# Side-chain substitutions in a minibinder against a TetR family regulator

The target was a TetR family transcriptional regulator from Sphingomonadaceae, and the sequence used may represent only one domain. The site was a patch of strands with an adjoining loop, approached by a 93-residue helical minibinder.

Target sequence: MKTIAIFSSLAALALTACDTPAEEPPVVEEKLGDYSAVGTEPGWAVDIKGEEIAFTSQSGNDFTLAVQRMKKTDDGWEVKGFSDRHNINIYITTGVECNDGMSDRVYADTVKIEASENGTLNGCGGAFTESDAGPSA

Starting binder sequence: SGETEEERRARFFAEAREFLKRKGFYDEMKALGMTETKILIVMNELAQGLRSLEEEGELIIDEEELEEYLGDATEEQMAVVRRAVEEFRREVQ

Predicted complex (target, then binder):
């Protein structure tokens, strides 16, 4: 009979649990990868591939930007891009589902863009699924 | 004035580029192995400083944030960048 008493030490740990932060293992090497987002009214699209951002707009100019920073956040990602004429900040909130209002698609992520020329743009990004209900109201 | 926001930004960016070239910092950064993209990041931050000067009356350049953007810059490269920023502050203000 050698199994004893270690459960009594577990009861003593109650004092330390309230000051221990919620610790998640570090997500090493997590990368956004190639990423696309779209919005409507006005129509816009952004494609992030490597160190390059392609921005297109139905009501304005298309342009290419260099990635200045790509940062994982608690809620998703922040991507900063620039050119000699434009700055763009892209805020990706991962896991907040988004419907673009124009299709049966539900996107995994909600996207906000702050662009020096266009102001604030809202839309959807990432993987999407389609409703199986078909053309419903 | 009558400038669009795009024209104003292009003006500030051109001023930053001209400063770095005229003072020899552009050539020095290239000689130390900085990529064109990294040098453009420096220009972008100087241009943002000129925007703050026009809008706020004060040249604001966050050197810690600039160092973060330049990530893997060598100690020699960052030393040149810091000298460029210091000289820019002196000339613009």
């Amino acid at each position: 009979m050698k199994t004893i008493a270690i459960f009594s030490s577990l009861a003593a740990l109650a004092l330390t649990a309230c000051d221990t932060p919620a610790e998640e293992p570090p997500v090493v090497e997590e990368k956004l990868g190639d990423y696309s987002a779209v919005g409507t009214e006005p129509g816009w699209a952004v494609d992030i591939k490597g160190e390059e951002i392609a921005f297109t707009s139905q009501s304005g100019n298309d342009f290419t930007l260099a990635v200045q920073r790509m940062k994982k956040t608690d809620d998703g990602w922040e991507v900063k891009g620039f050119s000699d004429r434009h700055n763009i900040n892209i805020y990706i909130t991962t896991g907040v589902e988004c419907n673009d209002g124009m299709s049966d698609r539900v996107y995994a992520d909600t996207v906000k863009i702050e662009a020096s020329e266009n102001g604030t743009l809202n839309g959807c990004g990432g993987a999407f699924t389609e409703s199986d209900a078909g053309p419903s109201a | 004035s009558g400038e669009t926001e795009e024209e104003r930004r292009a003006r500030f960016f051109a001023e930053a580029r001209e400063f770095l070239k005229r003072k020899g910092f552009y050539d020095e950064m290239k000689a130390l192995g900085m990529t064109e993209t990294k040098i453009l990041i420096v220009m972008n931050e100087l241009a943002q400083g000129l925007r703050s000067l026009e809008e706020e009356g004060e040249l604001i350049i966050d050197e810690e944030e600039l160092e973060e953007y330049l990530g893997d810059a060598t100690e020699e490269q960052m030393a040149v960048v810091r000298r460029a920023v210091e000289e820019f502050r002196r000339e613009v203000q």

Initially, binder helix 1 lay along the target's S83–H86 loop, helix 3 crossed Q68 and F82, and helix 4 reached Q68 and R69. All structures were predicted, and each effect came from comparing computed interfaces, with nothing measured. Each trial modified the best design so far, called the reference. Substitutions always refer to the binder.

## Helix 1 and the target loop

Trial 1 introduced R9S. The arginine had hydrogen-bonded to target N87 and the backbone of S83 and H86, and lain against R85 and H86. Versus the starting design, R9S was predicted to bind far better, and it became the reference. Serine touched only R85, while binder E6 gained contact with target H86 and binder N44 bonded to target N87. Removing the bulky guanidinium group may have let these neighbors settle into place, although the contacts alone did not explain so large a gain.

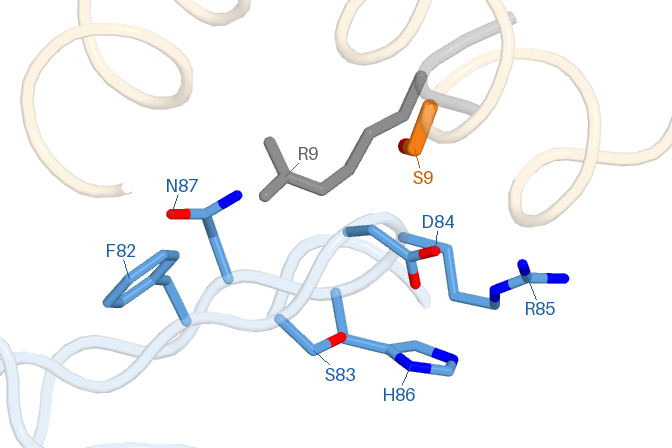
R9S near target F82 through N87, with the old side chain gray, the new one orange and target residues blue. These views use one predicted model apiece and draw its polar contacts as dashes; some don't hold up in repeat predictions, and the text doesn't count them.

Trial 2 tested E6A, shortening a glutamate that rested on target R85 and H86. With E6A, the modeled complex seemed more loosely bound, and the substitution was set aside. Alanine retained R85 but lost H86. Hydrogen bonds appeared from binder A10 to target D84 and from binder Q48 to target N87, but apparently did not compensate in this background.

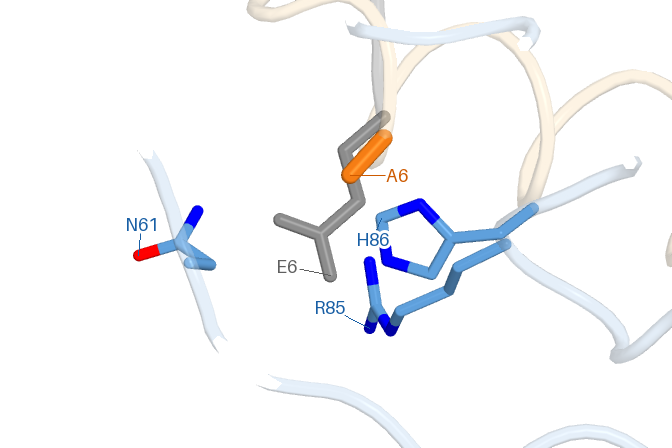
E6A with target N61, R85 and H86.

Trial 3 made R8Q in helix 1, where the arginine had no consistent contact with the target. The computed verdict on this variant was strongly detrimental. Glutamine made no lasting contact either, so the interface offered no explanation. An indirect effect on the binder's fold or charge balance was possible.

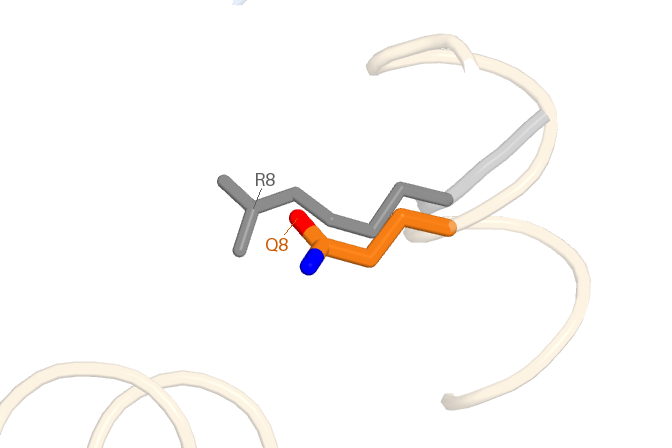
R8Q, with no target residue near enough to be drawn.

## Helix 3 and the target strands

Trial 4 introduced N44Y. The asparagine had hydrogen-bonded to target Q68 and N87 while lying against F82. According to the prediction, the variant bound far worse than the reference. Tyrosine touched Q68 and F82 but made neither bond. A compact amide can both donate and accept hydrogen bonds, and the larger ring probably could not reproduce its bridge between strands.

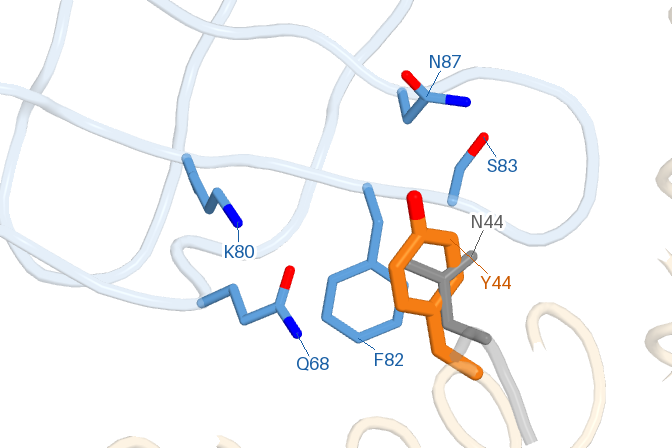
N44Y with target Q68, K80, F82, S83 and N87.

Trial 5 applied Q48E to a glutamine that only grazed target N87. The predicted result was a large regression from the reference. Glutamate formed a salt bridge with target K80 and rested on N87, while binder F13 lost contact with target F82. In this background, the new ion pair may have drawn the binder into a position with poorer aromatic packing.

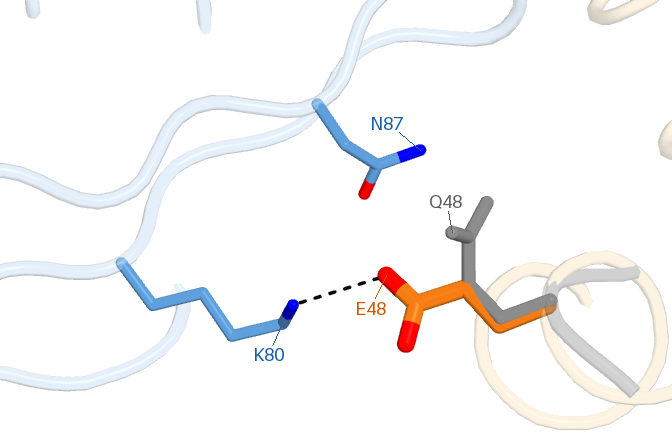
Q48E with target K80 and N87.

Trial 6 combined N44Q and Q48N, lengthening the amide that bridged target Q68 and N87 over F82 and shortening the one at the edge of N87. When the pair was modeled, the complex was greatly destabilized. The binder could not be placed reliably. Amide reach may have mattered, but the two effects could not be separated.

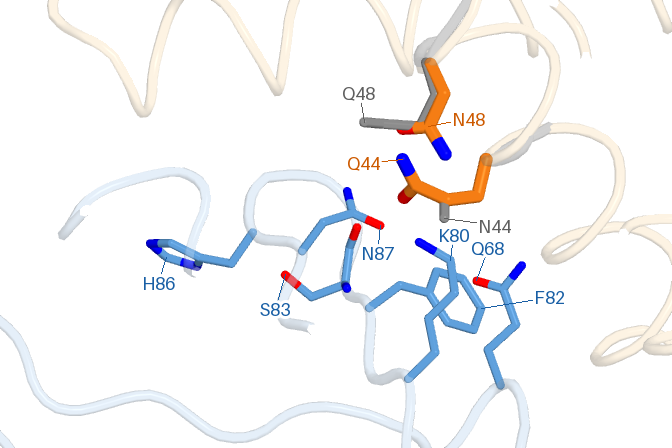
N44Q and Q48N laid onto the earlier pose, with target Q68, K80, F82, S83, H86 and N87.

Trial 7 reversed a charge with R51E, at a position lacking any persistent target contact. Versus the reference, R51E was predicted to bind far worse. Its pose was uncertain, and no lost contact accounted for the result. The target carries many acidic residues, so longer-range repulsion was one possibility.

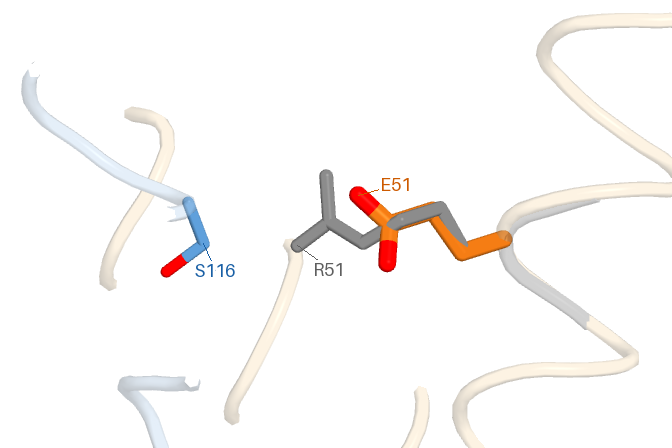
R51E superimposed on the earlier pose, with target S116.

## Across the face of helices 1 and 3

Trial 8 tested F13Y, adding a hydroxyl to a ring that sat against target F82 and D84. With F13Y, the computed complex seemed much more loosely bound. No dependable arrangement emerged. The phenyl ring may have fitted too closely to leave room for an extra polar group.

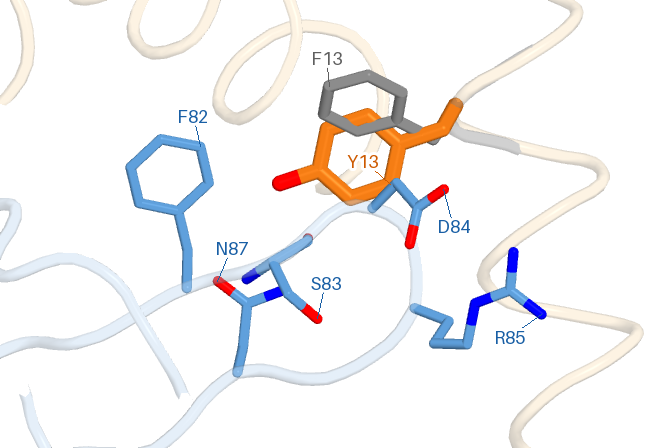
F13Y laid onto the earlier pose, with target F82, S83, D84, R85 and N87.

Trial 9 made S9M, replacing the serine that touched target R85. The substitution was predicted to be highly detrimental. The model found no convincing placement for the binder. Methionine restored length without a hydrogen-bond donor, which plausibly suited the loop's polar backbone poorly.

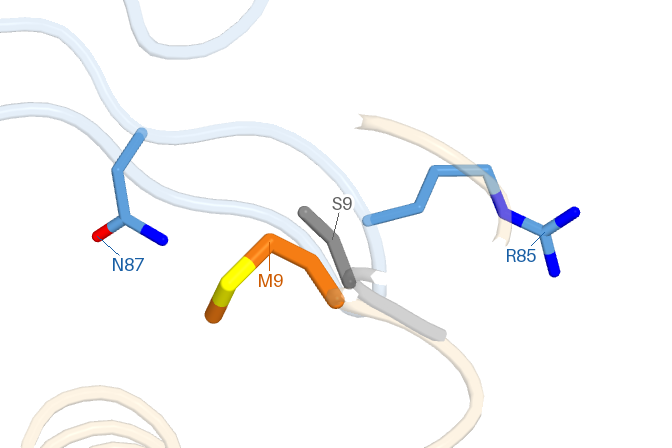
S9M superimposed on the earlier pose, with target R85 and N87.

Trial 10 paired E6M with I41V. The glutamate had contacted target R85 and H86, and the isoleucine had rested on Q68 and F82. According to the prediction, this variant bound much more weakly than the reference. Its docking was unresolved. Either the loss of charge beside the loop or thinner packing over F82 could have contributed.

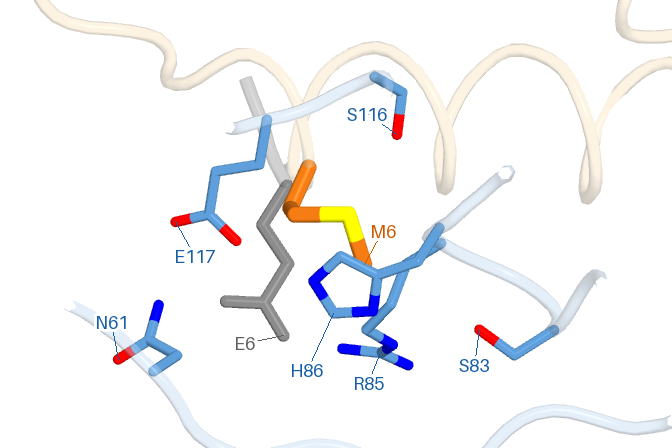
E6M laid onto the earlier pose, with target N61, S83, R85, H86, S116 and E117.

Trial 11 introduced E45Y, replacing a glutamate hydrogen-bonded to target Q68. The modeled outcome was a steep decline from the reference. No trustworthy pose was obtained. As at position 44, a rigid aromatic side chain was probably a poor replacement for a smaller polar partner of Q68.

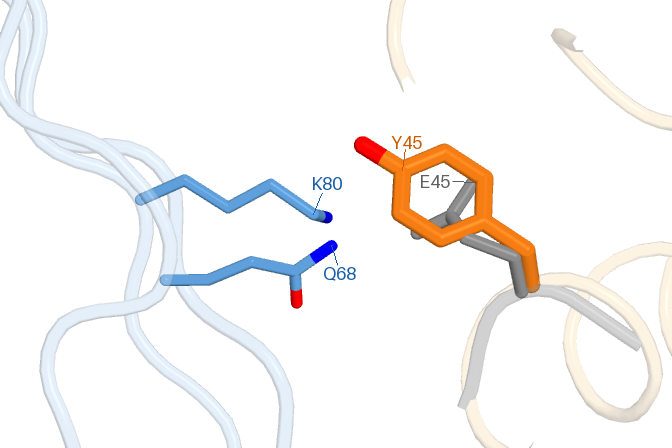
E45Y superimposed on the earlier pose, with target Q68 and K80.

Trial 12 combined S9K and Q48E. The serine had touched only target R85, and the glutamine had skimmed N87. When both were modeled, the complex was stabilized, and this variant became the reference. Lysine ran along target D84 through N87, hydrogen-bonding to N87 and the backbone of S83 and H86. Binder E48 also bonded to N87, without the K80 salt bridge seen earlier. Binder A10 gained a backbone-to-backbone bond with target D84, and binder E6 left R85.

Because Q48E alone had been unfavorable, the gain presumably depended on lysine, although S9K was not tested by itself. Its slender chain may have delivered a donor to the loop with less crowding than arginine.

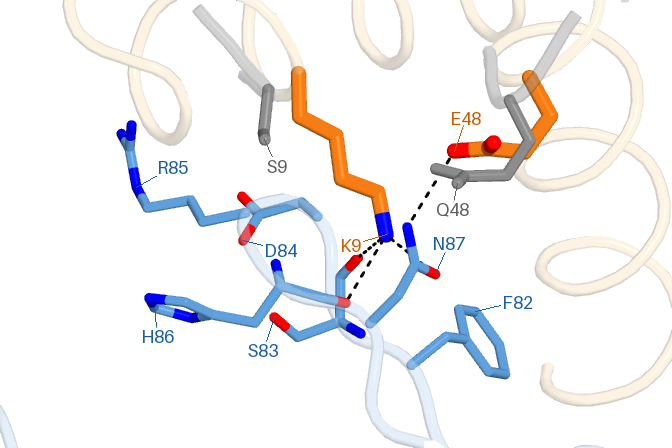
S9K and Q48E with target F82 through N87.

Trial 13 applied I41Y to the isoleucine lying on target Q68 and F82. Versus the new reference, I41Y was expected to bind far worse. Tyrosine kept both partners and binder E6 regained R85, but the bonds from binder A10 to target D84 and binder N44 to target N87 disappeared. Binder Y69 also lost contact with target K80. The ring may have acted as a wedge, displacing contacts some distance away.

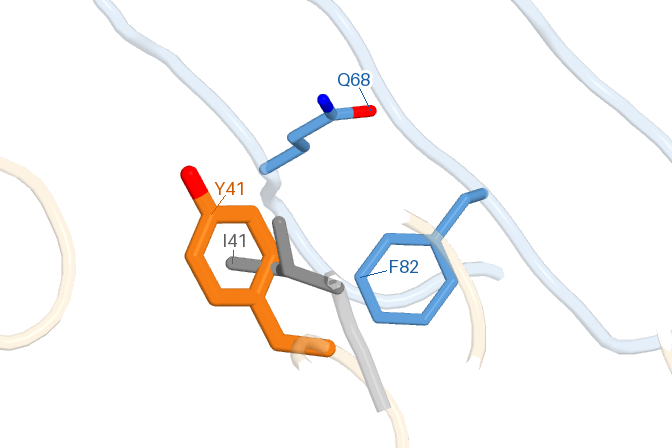
I41Y with target Q68 and F82.

## Helix 4 and the loop-facing positions

Trial 14 tested E68L in binder helix 4, where the glutamate formed a salt bridge with target R69. With E68L, the predicted complex seemed less tightly bound. Leucine still touched R69 but could not pair with its charge. Binder E6 regained R85, while binder A10 lost its backbone bond to target D84. The salt bridge therefore may have helped hold the whole binder in register.

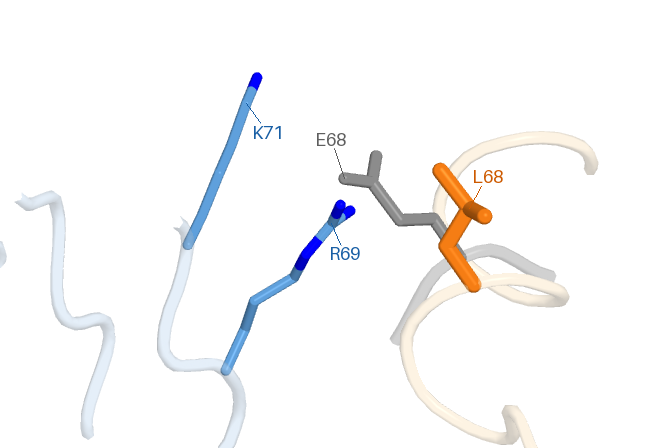
E68L with target R69 and K71.

Trial 15 made A10I. The alanine had touched target R85 and shared a backbone hydrogen bond with D84. The computed verdict was severely detrimental. The binder's position became uncertain. A backbone bond requires close approach, which a branched side chain probably obstructed.

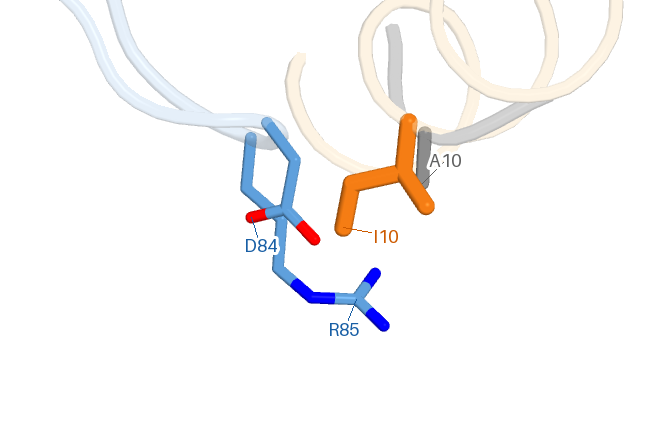
A10I laid onto the earlier pose, with target D84 and R85.

Trial 16 revisited E6A. In this reference, the glutamate lay against and hydrogen-bonded to target H86, but also sat near the similarly charged E117. According to the prediction, the variant bound better, and it became the reference. Alanine gave up the bond but, unlike in trial 2, stayed in contact with H86. With binder K9 now gripping the loop, relief of repulsion from E117 may have outweighed the lost bond.

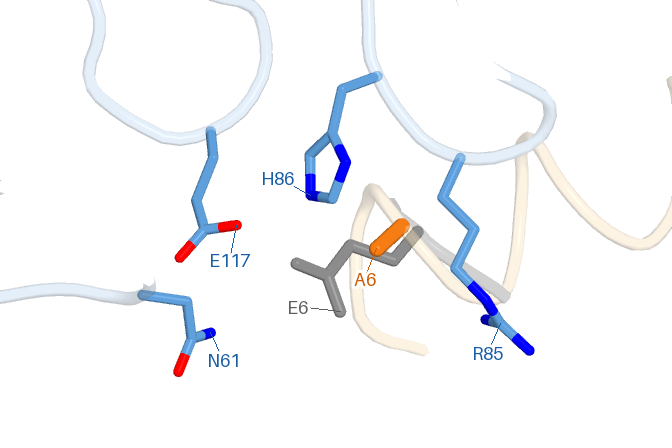
E6A with target N61, R85, H86 and E117.

Trial 17 introduced F13L at the ring that contacted target F82 and D84. The prediction was a large step down from the reference. No reliable binding mode was found. Leucine preserved hydrophobicity but lacked the broad, flat face. Together with F13Y, this suggested a need for phenylalanine's particular shape.

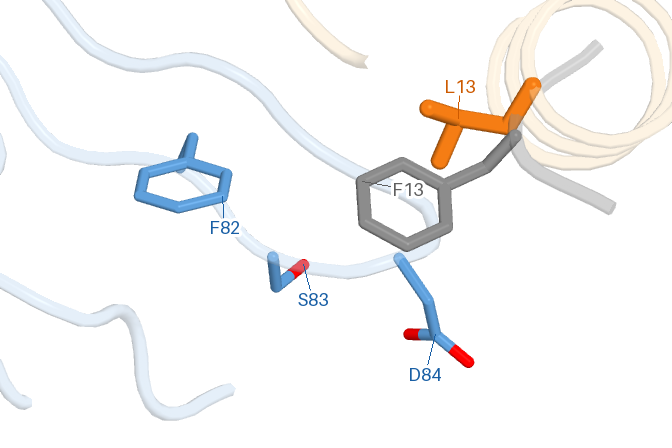
F13L with target F82, S83 and D84.

Trial 18 paired K9N with A10V. The lysine had bonded to target S83, H86 and N87, and the alanine had met the D84 backbone and R85. When these substitutions were modeled, the complex was sharply destabilized. Its geometry could not be assigned with confidence. Asparagine may have fallen short of lysine's partners, and valine may have crowded the loop, but neither was tested alone.

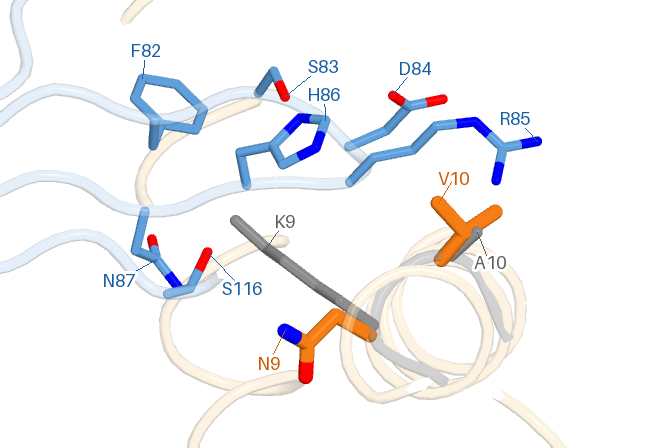
K9N and A10V laid onto the earlier pose, with target F82 through N87 and S116.

## The assembled interface

The best design came from trial 16 and differed from the start by E6A, R9K and Q48E, with position 9 having passed through serine. It was predicted to bind far better than the starting design, and its interface was modeled with confidence.

Final binder sequence: SGETEAERKARFFAEAREFLKRKGFYDEMKALGMTETKILIVMNELAEGLRSLEEEGELIIDEEELEEYLGDATEEQMAVVRRAVEEFRREVQ

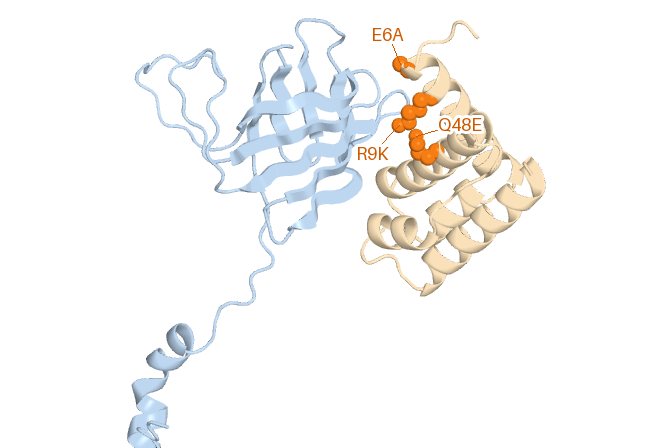
The final complex, with the target pale blue, the binder pale orange and side chains that differ from the start as orange spheres.

Along the target's S83–H86 loop, the predictions favored a slender donor at binder position 9, a small alanine at position 10 and phenylalanine at position 13 against F82 and D84. Alanine at position 6 and glutamate at position 48 were favored only in designs carrying K9.

On the strands, the models favored isoleucine at position 41 over target F82, alongside the untested L40. Polar partners completed the site: binder N44 bridged target Q68 and N87, binder E45 bonded to Q68, and binder E68 paired with R69 beside the untested Y69.

The predictions argued against tyrosine at positions 13, 41, 44 and 45, branching at position 10, and methionine at position 9. They also favored retaining R8 and R51, although neither held a steady contact. Overall, they pointed to a close fit with well-placed hydrogen bonds, in which the value of a substitution could depend on the residues around it.